The surface of YhjD, from Bacillaceae, that this binder covers is mostly β-strand, flanked by a stretch of helix and the N-terminal loop. It offers aromatic side chains to pack against, backbone groups to hydrogen-bond with, and several charges.

Target sequence: MTRLSSKQISLFEQAIYLPLILIVLEKDLKHIESSPLKLKEPYTLFLEDVMKKVQIQLRDVKQTMKKENLRLQKLKQDDSFTLYAFLFDGYEEHHNYFNPRIRNKVNELLTYFFLQKDKNQHANDKLEPN

The binder is a helical miniprotein of 78 residues that lays its third helix across this surface, with support from its second.

Starting sequence: MSERRLRRVLRRLVREVRRRFGPEPAEILRRAFRPIYRRLRRRLESGESPEAVALDAELRAGYSAAQQLILYYEELNQ

In silico complex, binder last:
Amino acid sequence: MTRLSSKQISLFEQAIYLPLILIVLEKDLKHIESSPLKLKEPYTLFLEDVMKKVQIQLRDVKQTMKKENLRLQKLKQDDSFTLYAFLFDGYEEHHNYFNPRIRNKVNELLTYFFLQKDKNQHANDKLEPN
Amino acid sequence: MSERRLRRVLRRLVREVRRRFGPEPAEILRRAFRPIYRRLRRRLESGESPEAVALDAELRAGYSAAQQLILYYEELNQ
């Protein structure tokens, strides 16, 4: 049982996942830039745009957490689990996460950011031959 | 929470994970529980109240670990 609301848990979990997404994207950007692909710029511009969207959301999460006096600390990590302290209003809760599940959640969130429709809709409008 | 009840609760969780998902997930959870159990057993042996042990933050984190591991393997079977 937690004293945190579901909204507060969501803020803490975003504070876990969004920085991990940025690490993945930075590594992927490096790999694309060094790859033998002929046309790299569409991929690098797309990744950089996704990174910007993730950075904006992370900033907003951090601002909301600061306003509500919520702080996240990583306490320890082993091969299976990562233990976090969720600090709020003078309380401290320890939440243990299963590392493969963290990776799955990061994958799901990254997929969400990749598939945002506003960019695809504009591209279709401009390139529609008919 | 007495030492016997603490041991029984943790062993039951490991046994249920083994039954549902096999020996490897159960071993992961057993390894996570082992240091928690050892520390809380020592606190009970030193006279600490069973009520304080039941509210222990690491024990609650252990239950969280079990929940997260179970969710992962349930999601794999979907």
């Amino acid at each position: 049982m937690t004293r945190l609301s579901s909204k507060q848990i969501s803020l803490f979990e975003q504070a876990i996942y969004l920085p991990l997404i940025l690490i993945v994207l930075e590594k992927d950007l490096k790999h694309i830039e060094s790859s033998p692909l002929k046309l790299k710029e569409p991929y690098t511009l797309f990744l950089e745009d996704v990174m910007k969207k993730v950075q904006i959301q992370l900033r907003d999460v951090k601002q909301t957490m600061k306003k509500e006096n919520l702080r996240l600390q990583k306490l320890k990590q082993d091969d299976s689990f990562t233990l976090y302290a969720f600090l709020f209003d003078g309380y401290e809760e320890h939440h243990n996460y299963f590392n493969p599940r963290i990776r799955n959640k990061v994958n799901e969130l990254l997929t969400y950011f990749f598939l945002q429709k506003d960019k695809n809709q504009h591209a279709n409008d401009k390139l529609e031959p008919n | 929470m007495s030492e016997r009840r603490l041991r029984r609760v943790l062993r039951r969780l490991v046994r249920e994970v083994r039954r549902r998902f096999g020996p490897e997930p159960a071993e992961i959870l057993r390894r996570a529980f082992r240091p928690i159990y050892r520390r809380l057993r020592r606190r009970l042996e030193s006279g600490e109240s069973p009520e304080a042990v039941a509210l222990d933050a690491e024990l609650r984190a252990g239950y969280s670990a079990a929940q997260q591991l179970i969710l992962y393997y349930e999601e794999l079977n979907q």

All structures here are computer models, and the effects on binding are predicted from them rather than measured. Each mutant of the binder is made from, and compared with, the best design so far, called the reference. Initially this is the starting sequence.

E27->A removes a charge from helix 2, where the glutamate has no steady contact with the target. Predicted binding is greatly reduced, and the mutant cannot be placed reliably on YhjD. The contacts do not explain this.

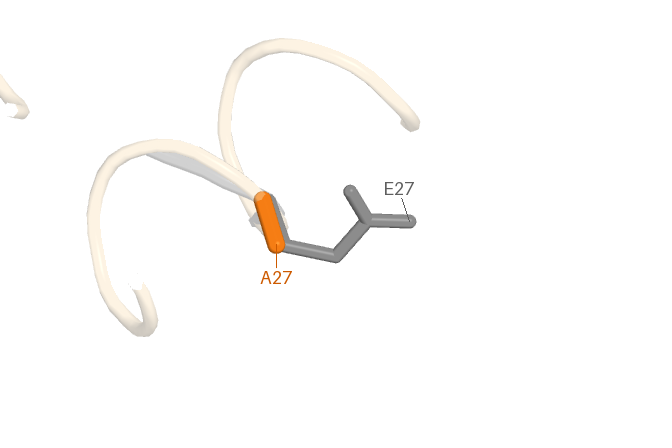
E27->A on the reference pose, with the old side chain gray and the new one orange; target residues, blue in close-ups, are too distant to appear. Here and below, any dashes link polar atoms that lie close in one sampled model; a bond that most other predictions lack is treated as absent in the text.

Y72->I replaces a helix 3 tyrosine that rests against target F98, P100 and R101. The modelled interaction gets much weaker. No definite binding mode emerges, plausibly because compact isoleucine cannot cover the patch that the broad ring spans.

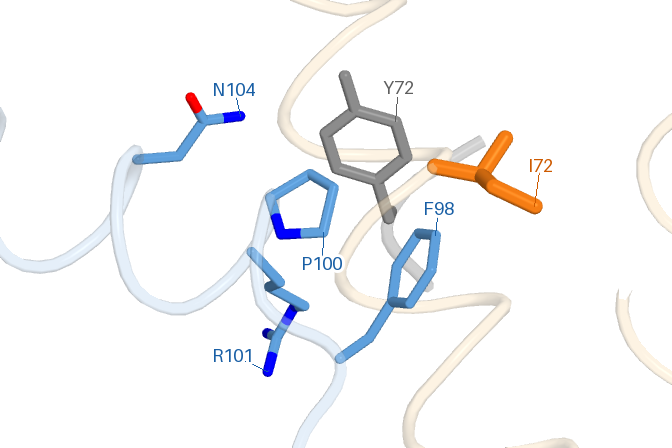
Y72->I on the reference pose, near target F98, P100 and R101.

Q68->L alters a helix 3 glutamine that touches target Y97 and hydrogen-bonds to target R101. The mutation is predicted to be very harmful. The binder's placement becomes uncertain, suggesting a need for the amide, whose hydrogen bonds leucine cannot make.

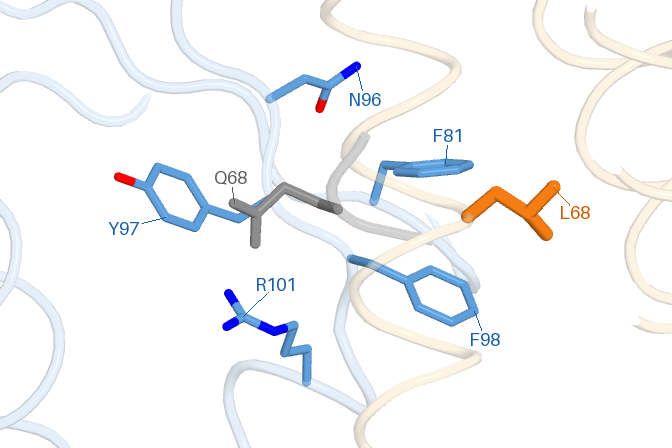
Q68->L on the reference pose, beside target Y97, F98 and R101.

Y72->M/E75->D exchanges the ring lying on target F98, P100 and R101 for a flexible chain, and shortens the acid paired with that same arginine. Predicted binding falls sharply, leaving no dependable model of the complex. Lost ring packing, shorter reach or both could be responsible.

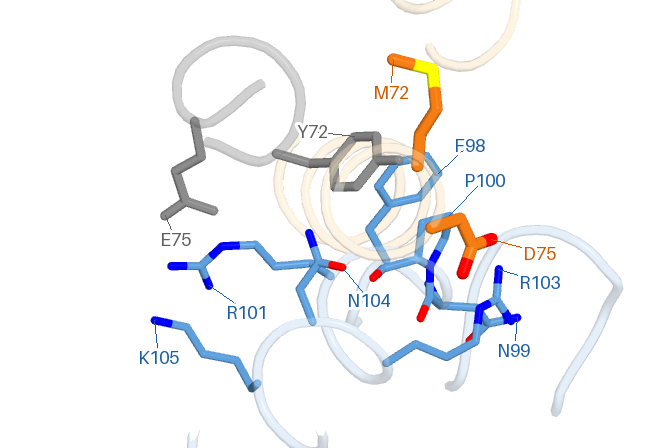
Y72->M/E75->D on the reference pose, facing target F98, P100, R101 and K105.

A65->Y/Y72->I enlarges a helix 3 alanine tucked against target F81 and N96, and again removes the ring at 72. The pair is predicted to be very harmful, and the docking is unresolved. Since Y72->I does this alone, the tyrosine at 65 cannot be judged.

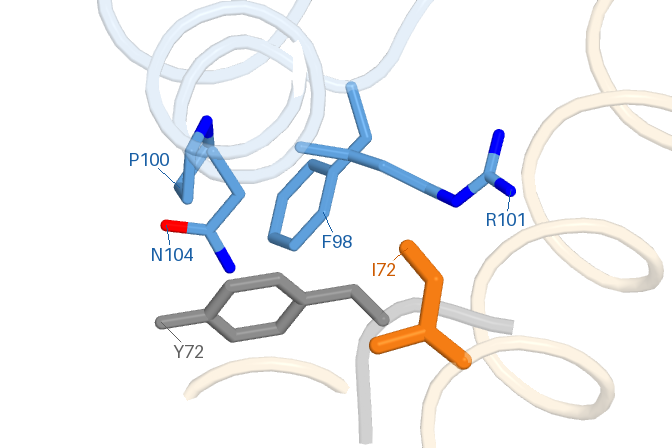
The Y72->I part of the pair on the reference pose, with target F98, P100 and R101.

L69->I moves the branch point of a helix 3 side chain that touches target F98. Predicted binding is greatly improved, and this mutant becomes the reference. Isoleucine reaches both F81 and F98 of the target. The backbone of binder A61 gains a hydrogen bond to target N96, while binder Q68 switches its hydrogen bond from target R101 to the backbone of target F98. Branching nearer the main chain may seat the helix better against the strands.

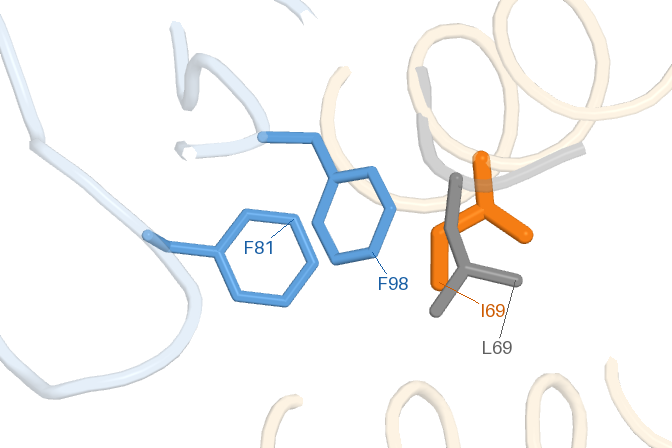
L69->I with target F81 and F98.

I28->T/R60->V changes two helices. In helix 2, I28 lies against target F81 and F98; in helix 3, R60 touches target E93 and hydrogen-bonds to the backbone of target M1. The modelled interaction gets far weaker, with no clear bound arrangement. Threonine may be too small and polar for the aromatic patch, but the valine could equally be at fault.

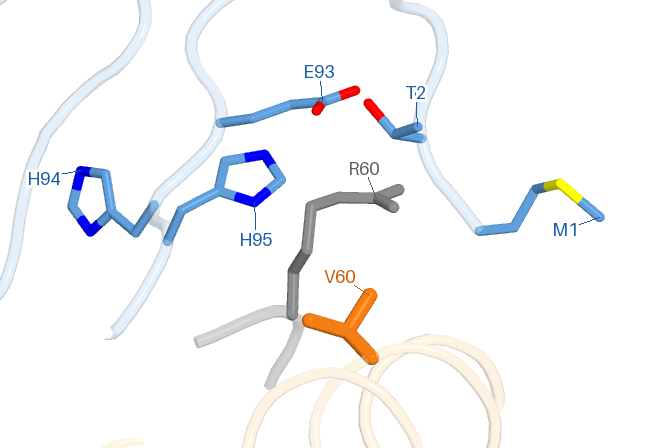
The R60->V part of the pair on the reference pose, near target M1, E93 and H94.

R60->N puts a shorter, neutral side chain in place of the arginine that meets target M1 and E93. The change is predicted to be harmless, and the reference stays. Asparagine keeps the bond to the M1 backbone, which may be enough here. Little net effect follows even though binder A57 leaves target H94, binder E75 loses a salt bridge to target K105, and binder R38 approaches the like charge of target K76.

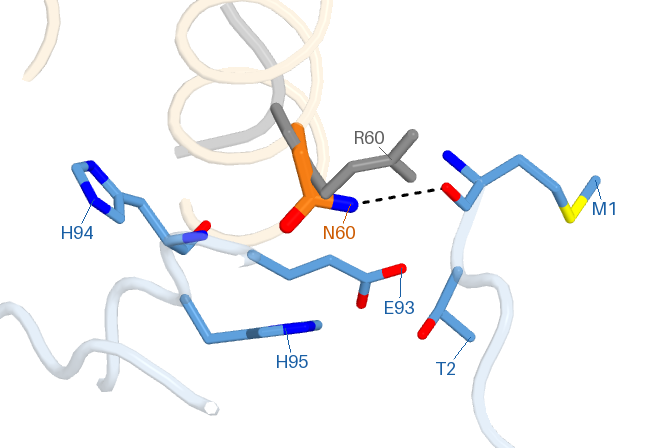
R60->N among target M1, E93 and H94.

A57->L adds hydrophobic bulk to helix 3 where alanine touches target H94. Predicted binding is strongly reduced. The complex is too uncertain to read, though a branched, nonpolar group may fit poorly beside target H94 and the acidic E92.

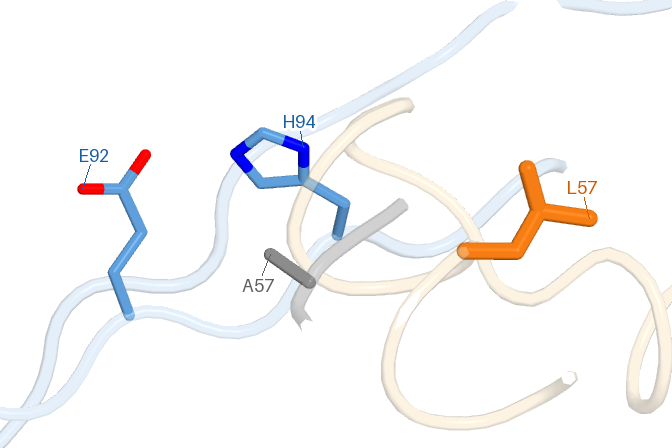
A57->L on the reference pose, beside target E92 and H94.

A57->R/I69->V lengthens the residue against target H94 and trims the one against target F81 and F98. The modelled interaction gets stronger, and both mutations pass into the new reference. R57 lies along target E92 and H94 and hydrogen-bonds to the E92 backbone, while V69 keeps only target F81. Binder Y63 now meets target M1, although binder R60 nears the positive target R3 and binder A61 loses its bond to target N96. The arginine's added contacts are a plausible cause, but this pair alone cannot assign the credit.

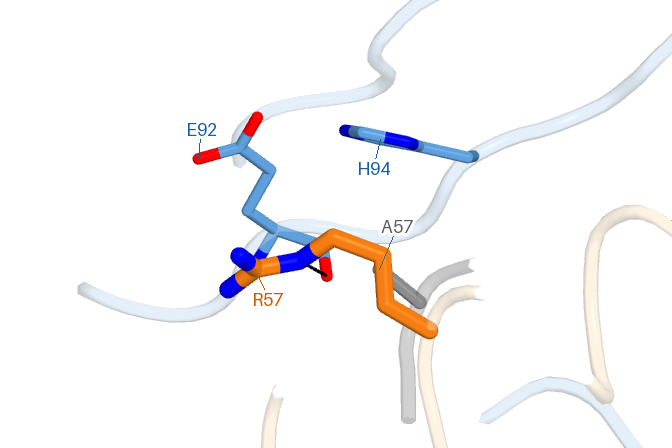
The A57->R part of the pair, with target E92 and H94.

V69->I restores one carbon to the valine resting on target F81. Predicted binding is essentially unchanged, so the reference keeps valine. Isoleucine regains target F98 as binder Q68 stops packing against it, perhaps an even trade. With the two residues interchangeable at 69, the preceding gain is best attributed to R57.

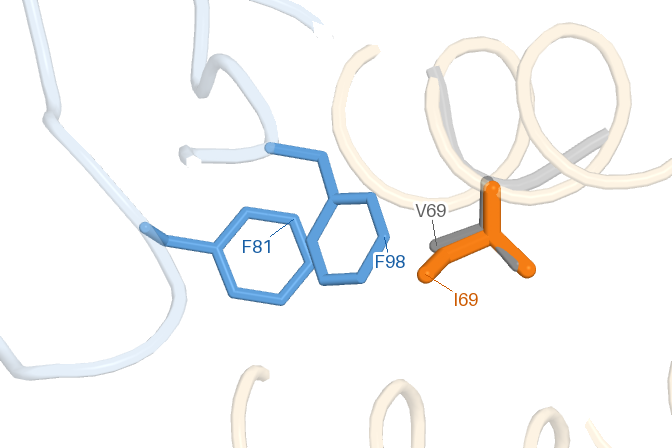
V69->I next to target F81 and F98.

A61->M/A65->S replaces two small helix 3 residues. A61 touches target H94 and shares a backbone hydrogen bond with it, and A65 sits on target F81 and N96. Together the mutations are predicted to be harmful. M61 reaches target L83 and N96, and S65 hydrogen-bonds to the latter, but binder R57 loses its hold on target E92 and H94. The larger side chains may shift the helix, costing more than they add.

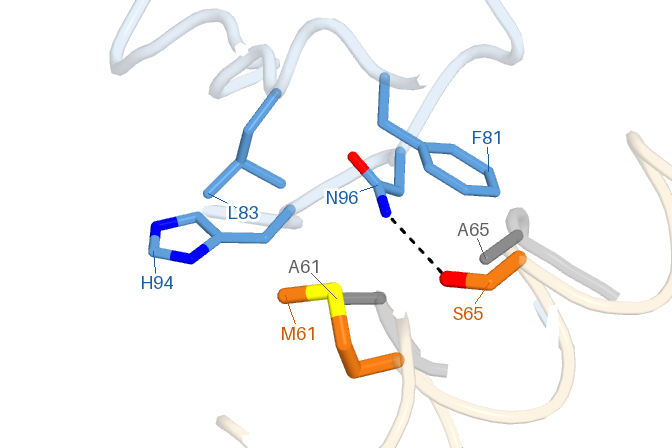
A61->M/A65->S with target F81, L83, H94 and N96.

R57->L removes the arginine that lies along target E92 and H94 and bonds to the E92 backbone. The modelled interaction gets much weaker, and no trustworthy placement remains. Leucine also fares poorly against alanine, so its shape or nonpolar bulk probably matters beyond the lost hydrogen bond.

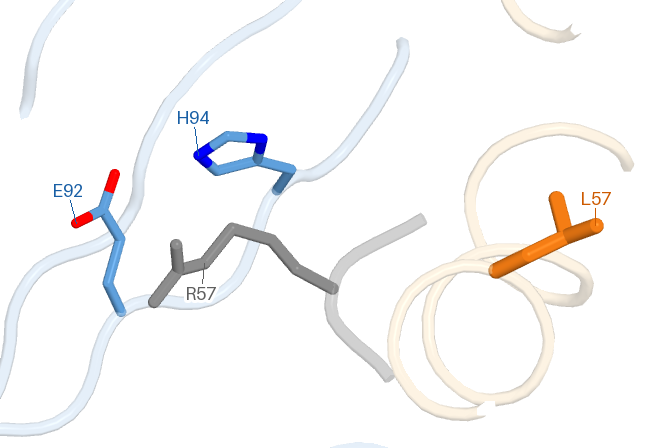
R57->L on the reference pose, near target E92 and H94.

R60->N/V69->I combines two earlier mutations. In this reference, R60 contacts target M1, forms a salt bridge with target E93 and sits near target R3, while V69 touches target F81. Predicted binding stays about the same, and neither mutation is kept. N60 touches only target E93, I69 adds target F98, and binder R57 gains a salt bridge to target E92. These gains and relief from charge repulsion may offset the lost bonds at 60.

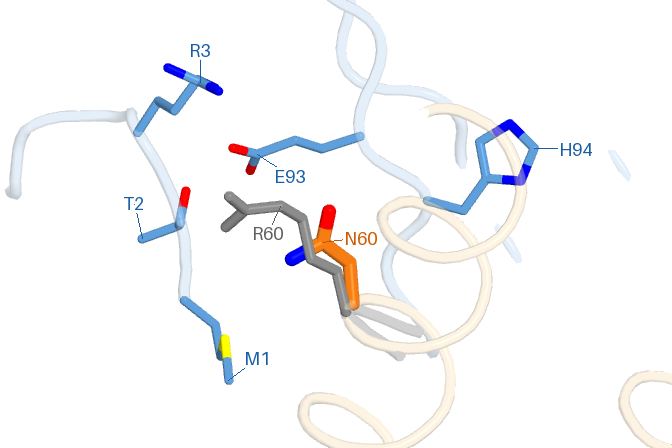
The R60->N part of the pair, with target M1, R3 and E93.

Q68->M/L71->F alters neighbouring turns of helix 3. Q68 lies against target Y97 and F98 and bonds to the F98 backbone, and L71 leans on target R101. A large drop in predicted binding follows, with the binder's position left in doubt. Loss of the amide would fit the result of Q68->L, though the bulky phenylalanine may contribute.

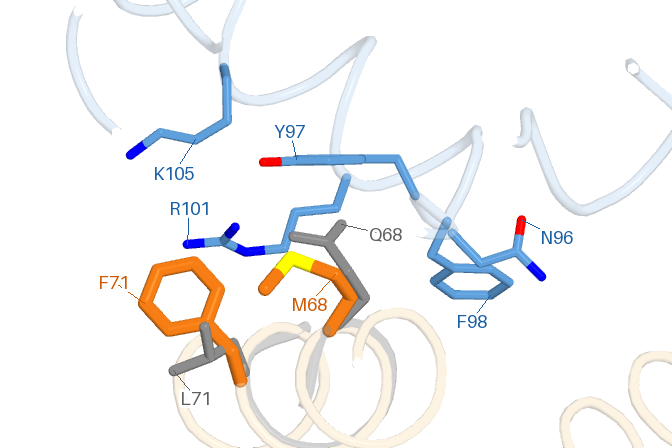
Q68->M/L71->F on the reference pose, facing target Y97, F98 and R101.

R60->E/S64->H reverses the charge paired with target E93, and enlarges a helix 3 serine that touches target H95 and bonds to the backbone of target N96. The combination is predicted to be very harmful. H64 keeps that bond and spreads over target H95, N96 and Y97. E60 bonds to the backbone of target H94, but binder A61 loses both its packing and its backbone bond there. Crowding by histidine, or an acid close to target E93, may unseat the helix.

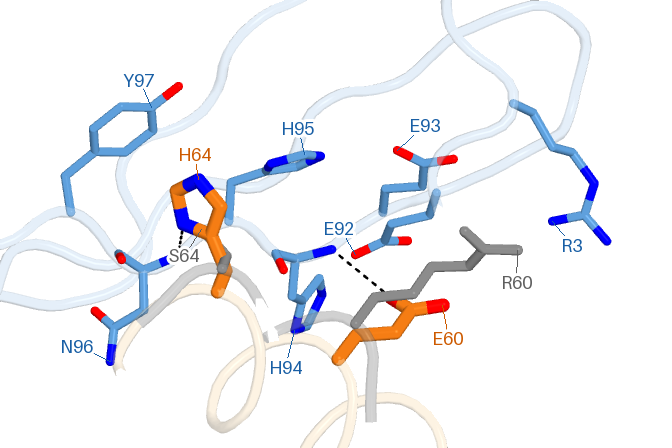
R60->E/S64->H with target E93, H94, H95, N96 and Y97.

The best design overall is A57->R/L69->V relative to the start. Its predicted binding is greatly improved, and its interface is modelled with confidence.

Final sequence: MSERRLRRVLRRLVREVRRRFGPEPAEILRRAFRPIYRRLRRRLESGESPEAVALDRELRAGYSAAQQVILYYEELNQ

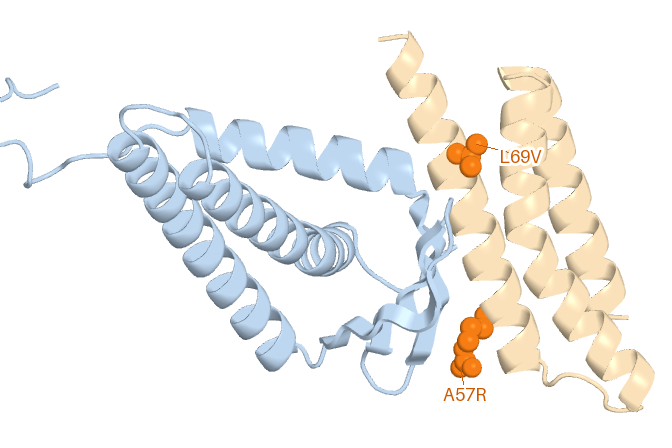
The whole final complex, with the target pale blue, the binder pale orange, and binder R57 and V69 as orange spheres.

On this target, the predictions favor a helix lying close along the strand from E92 to F98 and hydrogen-bonding to its backbone. On the binder, that means arginine at 57, glutamine at 68 and probably small residues at 61, 64 and 65, though these three are varied only in double mutants. Position 60 accepts arginine or asparagine. Over target F81 and F98, the models prefer β-branched valine or isoleucine at 69, alongside binder I28 and A32. Around target R101 they favor the ring of binder Y72, flanked by L71 and the acidic E75.

The predictions argue against leucine at binder positions 57, 68 and 69, isoleucine at 72, and alanine at 27, even though that position has no steady target contact. They also suggest avoiding extra bulk in the middle of the binding helix, where new contacts can come at the expense of bonds to the target's backbone.